The starting design is a 93-residue minibinder that lays its third strand along a strand of its target, a bacterial DUF2442 domain-containing protein.

Target sequence: MSISPEPVAVRFDEDSFWVDLEDGRNLGIPLAWFPRLLHATPAQREAVSLSRAGLHWEEIDEDISIAGLIAGRGDQTRNRKKAA

Starting binder: MKVTKRIRKDSLSLIVEDEKGIKMRETYNRKKIKPTSEEILEDMKNILKMFKKSEKDYKKVEKKLKKFFKKYFVNGKVNSNVEIKELEIIIEN

The predicted pose of the binder on its target:
Amino acid sequence: MSISPEPVAVRFDEDSFWVDLEDGRNLGIPLAWFPRLLHATPAQREAVSLSRAGLHWEEIDEDISIAGLIAGRGDQTRNRKKAA
Amino acid sequence: MKVTKRIRKDSLSLIVEDEKGIKMRETYNRKKIKPTSEEILEDMKNILKMFKKSEKDYKKVEKKLKKFFKKYFVNGKVNSNVEIKELEIIIEN
Repeated sequence: MSISPEPVAVRFDEDSFWVDLEDGRNLGIPLAWFPRLLHATPAQREAVSLSRAGLHWEEIDEDISIAGLIAGRGDQTRNRKKAA
Repeated sequence: MKVTKRIRKDSLSLIVEDEKGIKMRETYNRKKIKPTSEEILEDMKNILKMFKKSEKDYKKVEKKLKKFFKKYFVNGKVNSNVEIKELEIIIEN
């Protein structure tokens, strides 16, 4: 079973967020793909939980799977599962 | 769509930007990780899937990346003597 690398840090700029992974990779991801993060306040963005499963913003109901991002699965949100 | 592979002294970046300027990047810290050419190709394939590109589109990029690998890789690893190089690939829809 392949295990995705654990995220170790998240940072935001104007149009992207950046994820440092434990294996030495950094991902730059467009905020345009994640509107809840795009429109979140700085405090909301800072309230993230990091795990091997991914990035979790409970307050804004946003979950992003690192395995999903690495595998190219597009919209990797638990939000769709909740909305369904 | 423009695909850029950027090699710098301490990093290697895979950058994909669509016509709207939406950009995804994956950067390897060469002091911590030394990806094989196969790992880089798989990562590029997955970035292109995020932009909804087909397997056929990926194969065009793969072909050009393999030529780039022959020029700048030794035994599947990035040549440590290469400081700054870019490869720009344009994919037609």

Backbone hydrogen bonds join binder Arg25, Thr27 and Asn29 to target Gly28, Asn26 and Gly24. Binder Ile22, Met24, Met50 and Phe51 gather around target Trp33. The target has its own Arg25, which forms salt bridges with binder Glu26 and Asp43 and rests against binder Tyr28. From the binder's first helix, Asn46 hydrogen-bonds to the backbone of target Ile70.

All structures and binding changes here are computed predictions, and none has been checked by measurement.

## Variant 1

Problem: True or false: changing Lys5 to Met and Arg25 to Gln in the binder weakens its predicted binding.

Solution: False, predicted binding becomes much stronger. This is now the best design so far, and both edits carry forward. Position 5, on the first strand, has no lasting target contact before or after. Gln25 keeps the arginine's packing against target Trp18 and its backbone bond to Gly28. Removing two positive charges may help, but the contacts do not explain the gain.

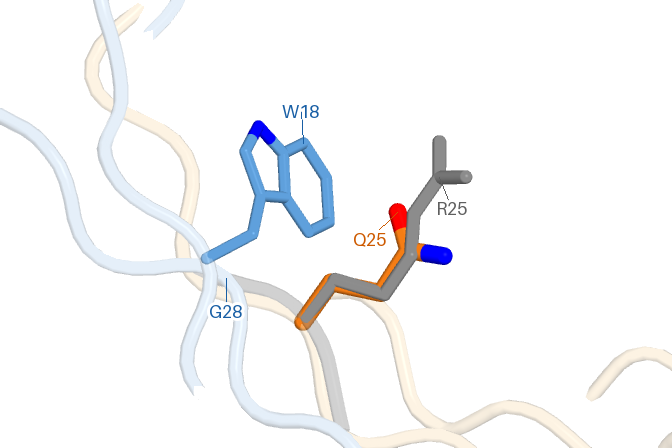
Binder Arg25 to Gln, with the old side chain gray, the new one orange, and target Trp18 and Gly28 blue. In every panel, a dashed line is a polar contact in that particular model; the text counts only contacts that most of the models share.

## Variant 2

Problem: Does changing Tyr28 to Arg and Asn46 to Tyr impair predicted binding?

Solution: Yes, severely, and the edits are dropped. Arg28 puts a positive charge beside target Arg25, where repulsion is likely. Tyr46 lies against target Ala71 and Gly72 but loses the hydrogen bond to Ile70, while binder Met50 loses touch with target Gly72 and Arg73. Either edit could be responsible.

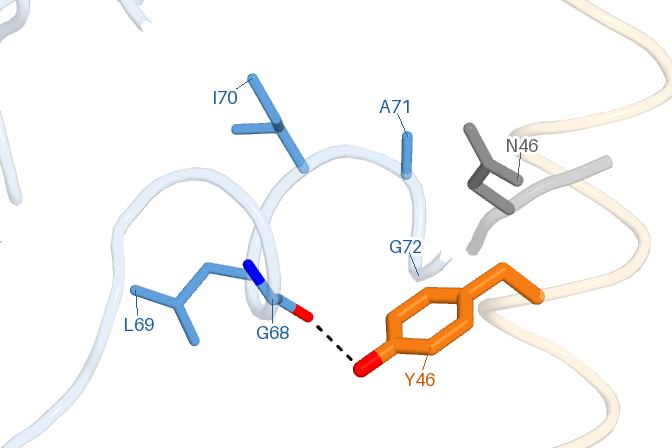
Binder Asn46 to Tyr, beside target Gly68 through Gly72.

## Variant 3

Problem: What do Ile22 to Tyr, Met24 to Leu, Gln25 to Phe and Asn46 to Tyr do to predicted affinity?

Solution: They lower it sharply, so none is kept. Tyr22 trades target Trp33 for Ala32, while Leu24 and Phe25 retain their partners. Tyr46 moves the hydrogen bond from target Ile70 to Gly68, and binder Met50 again leaves target Gly72 and Arg73. Three new aromatic rings may be hard to accommodate without disturbing the existing packing.

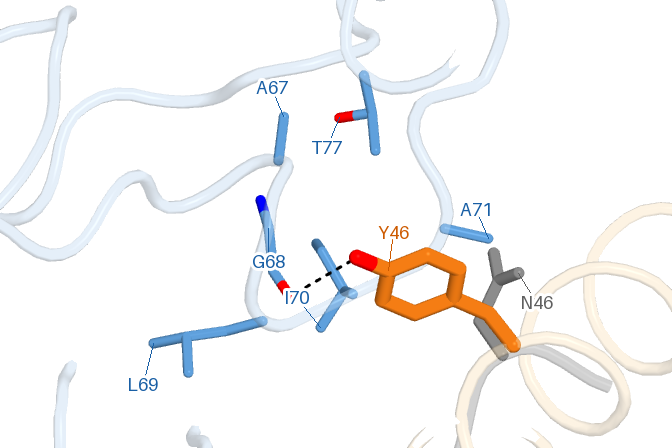
Binder Asn46 to Tyr near target Gly68, Ile70, Ala71 and Thr77, with the old binder overlaid on the new pose.

## Variant 4

Problem: Characterise the binding outcome of Ile22 to Trp with Lys52 to Ser.

Solution: Predicted binding is greatly impaired, and the best design so far stands. No reliable bound arrangement emerges, so the new contacts are unknown. Ile22 normally sits against target Pro30 and Trp33, whereas loop residue Lys52 has no regular partner. That makes the bulky tryptophan the likelier cause.

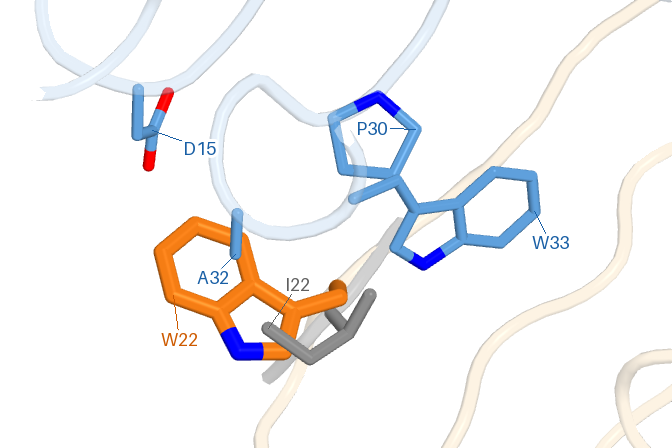
Binder Ile22 to Trp, with target Pro30, Ala32 and Trp33.

## Variant 5

Problem: True or false: Glu26 to Leu, Lys45 to Arg, Lys66 to Leu and Asn81 to Lys make a weaker predicted binder.

Solution: False; predicted binding barely shifts, and the edits are not adopted. Leu26 gives up the salt bridge to target Arg25 but still lies against that residue and Leu27. The other three positions make no sustained target contact. The salt bridge appears dispensable, perhaps because nonpolar packing compensates.

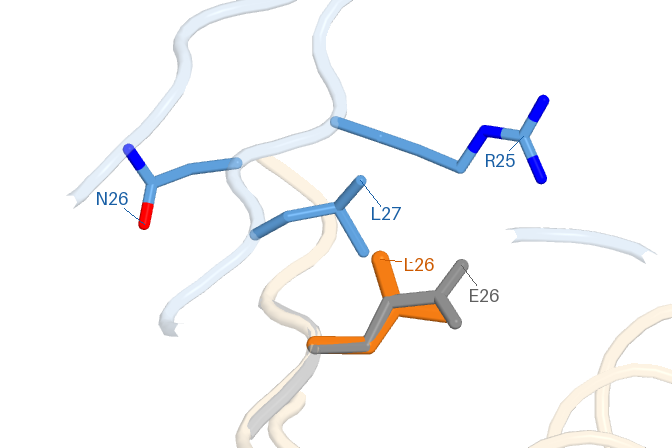
Binder Glu26 to Leu, with target Arg25, Asn26 and Leu27.

## Variant 6

Problem: Do Ile22 to Leu, Gln25 to His, Asn46 to His and Phe51 to Leu impair predicted binding?

Solution: Yes, by a wide margin, and all are discarded. Leu22 exchanges target Trp33 for Ala32, and Leu51 still meets Trp33 but without an aromatic ring. His46 bonds to the backbone of target Gly68 instead of Ile70, while His25 preserves the old contacts. Poorer coverage of the tryptophan is one plausible cost.

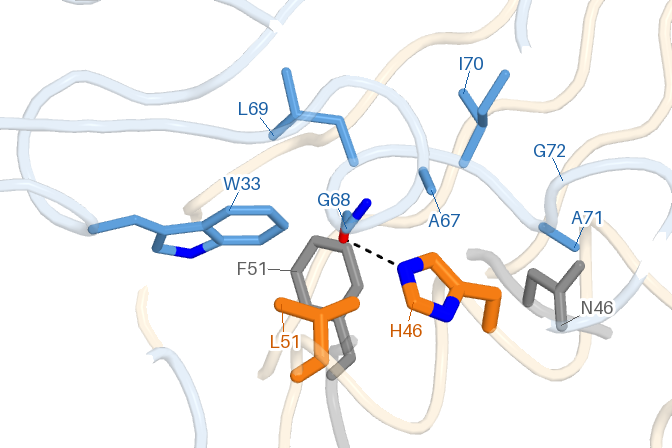
Binder Asn46 to His and Phe51 to Leu, with target Trp33 and Ala67 through Gly72.

## Variant 7

Problem: What do Glu26 to Met and Lys49 to Tyr do to affinity?

Solution: Nothing meaningful; predicted affinity holds steady, and the best design so far stays. Like leucine, Met26 covers target Arg25 and Leu27 without a salt bridge. On the first helix, Lys49 only grazes target Ala71 and Gly72, so probably little is lost when Tyr49 finds no lasting partner.

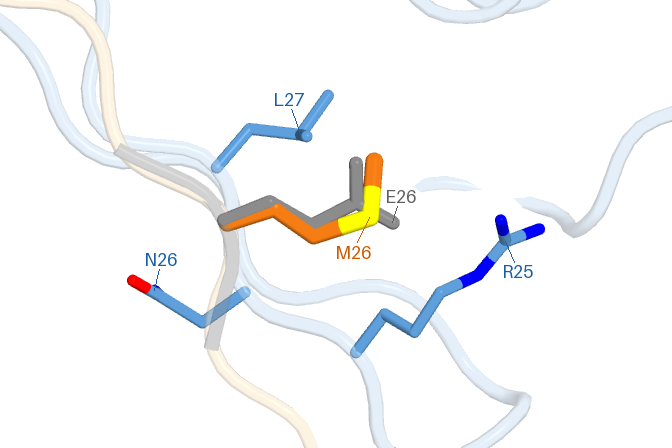
Binder Glu26 to Met, with target Arg25, Asn26 and Leu27.

## Variant 8

Problem: Characterise the binding outcome of Asn29 to Asp, Asn46 to Gly, Phe51 to Pro and Glu92 to Pro.

Solution: Predicted binding is far weaker, and the set is rejected. The complex cannot be modelled with confidence. Pro51 is a reasonable suspect: it removes a ring from beside target Trp33 and, lacking a backbone amide hydrogen, may distort the end of the binder's first helix. The four effects cannot be separated, though.

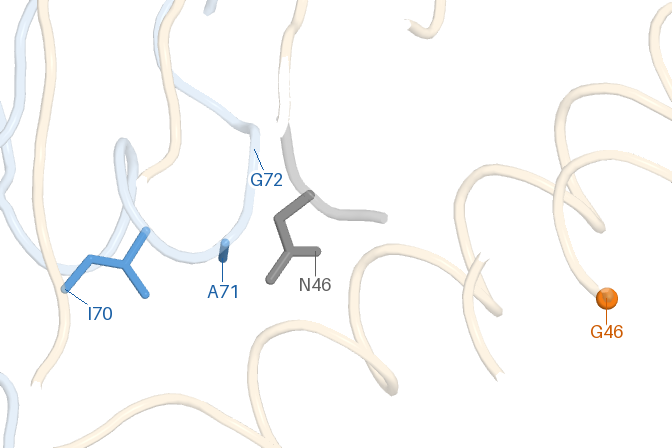
Binder Asn46 to Gly, overlaid on the earlier design's pose beside target Ile70, Ala71 and Gly72.

## Variant 9

Problem: True or false: Met24 to Ile with Asn46 to Leu weakens predicted binding.

Solution: True, it becomes much weaker, and neither edit stays. Ile24 keeps target Trp33 and adds Pro30. Leu46 is close to asparagine in size, but its side chain cannot hydrogen-bond and only brushes target Ile70. That looser fit may matter, as may replacing flexible methionine with branched isoleucine.

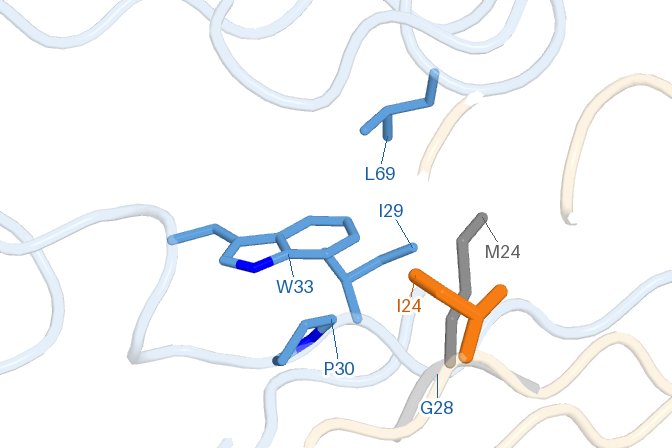
Binder Met24 to Ile, with target Pro30, Trp33 and Leu69.

## Variant 10

Problem: Do Gln25 to Ser, Tyr28 to Arg, Ile33 to Arg and Phe51 to Val impair predicted binding?

Solution: Yes, heavily, so the variant is set aside. Its placement is too uncertain to read contacts from. Judging by the old ones, Ser25 and Val51 offer less surface to target Trp18 and Trp33, and Arg28 may again repel target Arg25. Binder Ile33, in a loop, only skims target Asp23 and Gly24 before the edit.

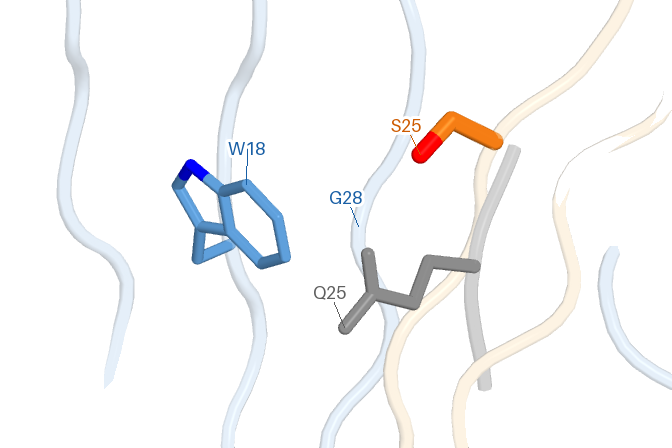
Binder Gln25 to Ser, overlaid on the earlier design's pose beside target Trp18 and Gly28.

## Variant 11

Problem: What do Ile22 to Met and Glu26 to Arg do to predicted affinity?

Solution: They lower it greatly and are dropped. Met22 keeps target Pro30 and Trp33 and adds Ala32. Arg26 leaves target Arg25, possibly repelled by it, and hydrogen-bonds to the backbone of Leu69 and Ile70. Binder Lys49 also gains a bond to the backbone of target Ala71. Extra hydrogen bonds do not guarantee a better prediction.

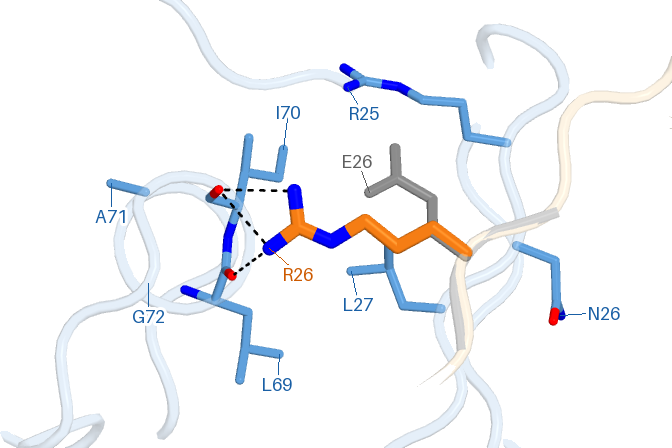
Binder Glu26 to Arg, with target Arg25, Leu27, Leu69 and Ile70.

## Variant 12

Problem: Characterise the binding outcome of Gln25 to Leu with Met50 to Thr.

Solution: Predicted binding is badly impaired, with no dependable structure for the complex, and neither edit is retained. In the best design so far, Met50 spans target Trp33 and Gly72 through Gly74. Threonine is shorter and less suited to a helix, so it may fail to fill that space. Leu25, at the position facing target Trp18, could also contribute.

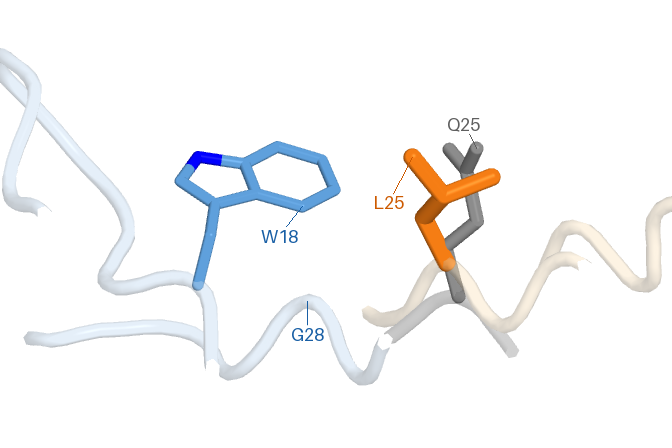
Binder Gln25 to Leu, overlaid on the earlier design's pose beside target Trp18 and Gly28.

## Variant 13

Problem: True or false: Ser11 to Thr with Glu26 to Leu makes a weaker predicted binder.

Solution: False; predicted binding is about the same, and the best design so far is unchanged. Position 11, on the second strand, has no persistent target contact in either form. Leu26 again rests on target Arg25 and Leu27, further evidence that this position can do without a negative charge.

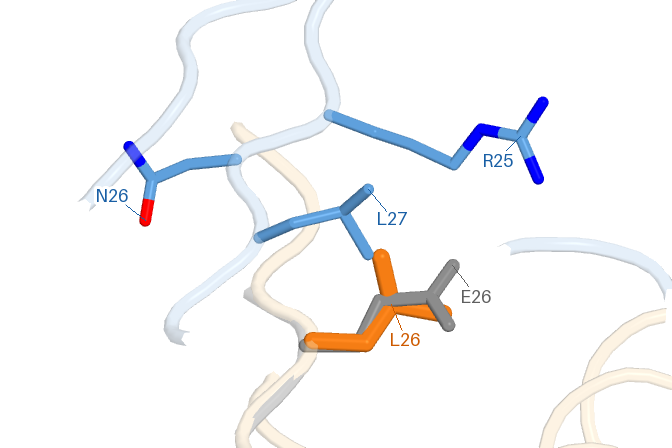
Binder Glu26 to Leu, beside target Arg25 through Leu27.

## Variant 14

Problem: Do Glu26 to Tyr and Met50 to Ile impair predicted binding?

Solution: Yes, strongly, and both are left behind. Tyr26 keeps target Leu27 and bonds to the backbone of Leu69, but abandons Arg25. Ile50 holds target Trp33 and Gly72 while losing Arg73 and Gly74. A rigid ring and a branched side chain may each fit less readily than the flexible residues they replace.

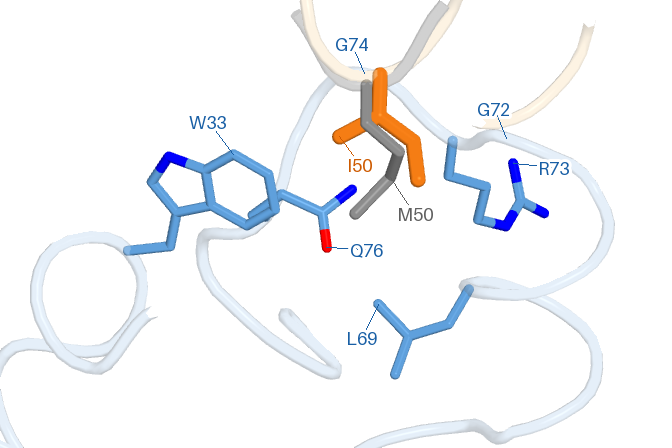
Binder Met50 to Ile, with target Trp33, Leu69 and Gly72 through Gly74.

## Variant 15

Problem: What do Glu26 to Tyr, Thr27 to Asn, Phe51 to Val and Lys52 to Ser do to predicted affinity?

Solution: They lower it steeply, and none carries forward. This time Tyr26 touches both target Arg25 and Leu27, without the salt bridge. Asn27 adds a hydrogen bond to target Asn26, and Ser52 has no regular partner. Val51 still reaches target Trp33, though its smaller surface may be a poor substitute for a ring.

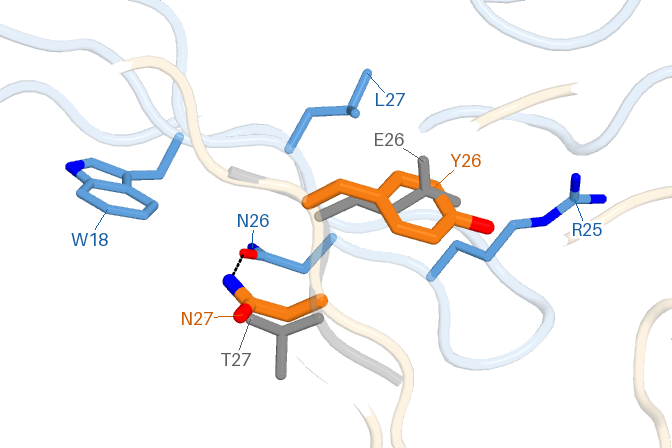
Binder Glu26 to Tyr and Thr27 to Asn, with target Trp18 and Arg25 through Leu27.

## Variant 16

Problem: Characterise the binding outcome of Glu26 to Leu, Asn29 to Asp, Asn46 to Gly and Ser80 to Pro.

Solution: Predicted binding improves, and all four edits are kept. Leu26 packs as in earlier variants, Asp29 preserves the backbone bond to target Gly24, and loop residue Pro80 makes no lasting contact. Gly46 loses the hydrogen bond to target Ile70 and only lightly meets Leu69 through Gly72. Binder Met24 and Met50 both gain target Leu69, although Met50 loses Arg73.

Removing the side chain at 46 may let the methionines settle closer, but no edit can claim sole credit. Asp29 and Gly46 also appear in variant 8, which suggests its prolines contribute to that loss.

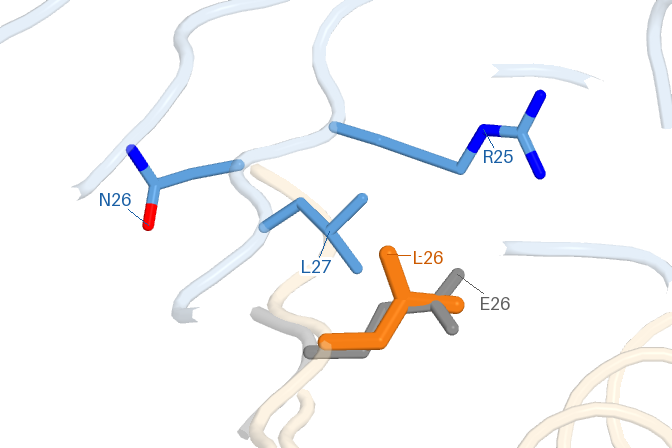
Binder Glu26 to Leu, alongside target Arg25, Asn26 and Leu27.

## What the predictions favor

Variant 16 is the best overall and is predicted to bind far better than the start. It carries Lys5 to Met, Arg25 to Gln, Glu26 to Leu, Asn29 to Asp, Asn46 to Gly and Ser80 to Pro.

Final binder: MKVTMRIRKDSLSLIVEDEKGIKMQLTYDRKKIKPTSEEILEDMKGILKMFKKSEKDYKKVEKKLKKFFKKYFVNGKVNPNVEIKELEIIIEN

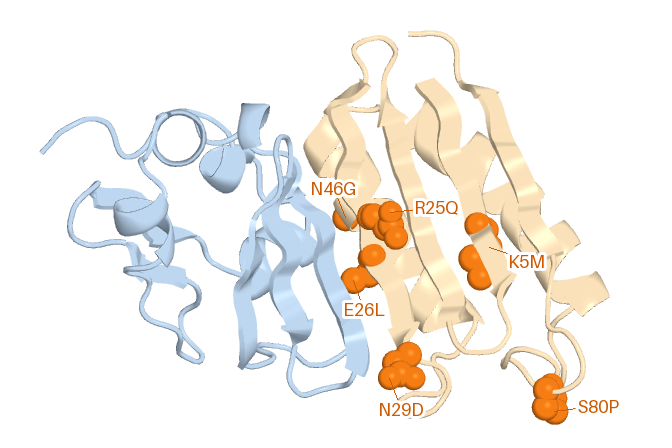
The final complex, with the target pale blue, the binder pale orange and side chains that differ from the start as orange spheres.

The predictions favor a binder strand paired with the target through the backbone at positions 25, 27 and 29, next to a nonpolar cluster around target Trp33 and Leu69. That cluster does best with branched Ile22, flexible Met24 and Met50, and aromatic Phe51. Every variant that alters it fares much worse, although always with other edits present.

Beside target Trp18, glutamine is the best-supported choice at binder position 25. Around target Arg25, the favored design keeps binder Tyr28 and Asp43, while position 26 accepts glutamate, leucine or methionine. At binder position 46, the predictions support hydrogen-bonding asparagine or, with the final set of edits, glycine.

The binder residues to avoid, with the caveat that none is tested alone, are arginine at 26 or 28, tyrosine at 26, tyrosine, histidine or leucine at 46, large rings at 22, and shorter side chains at 50 or 51.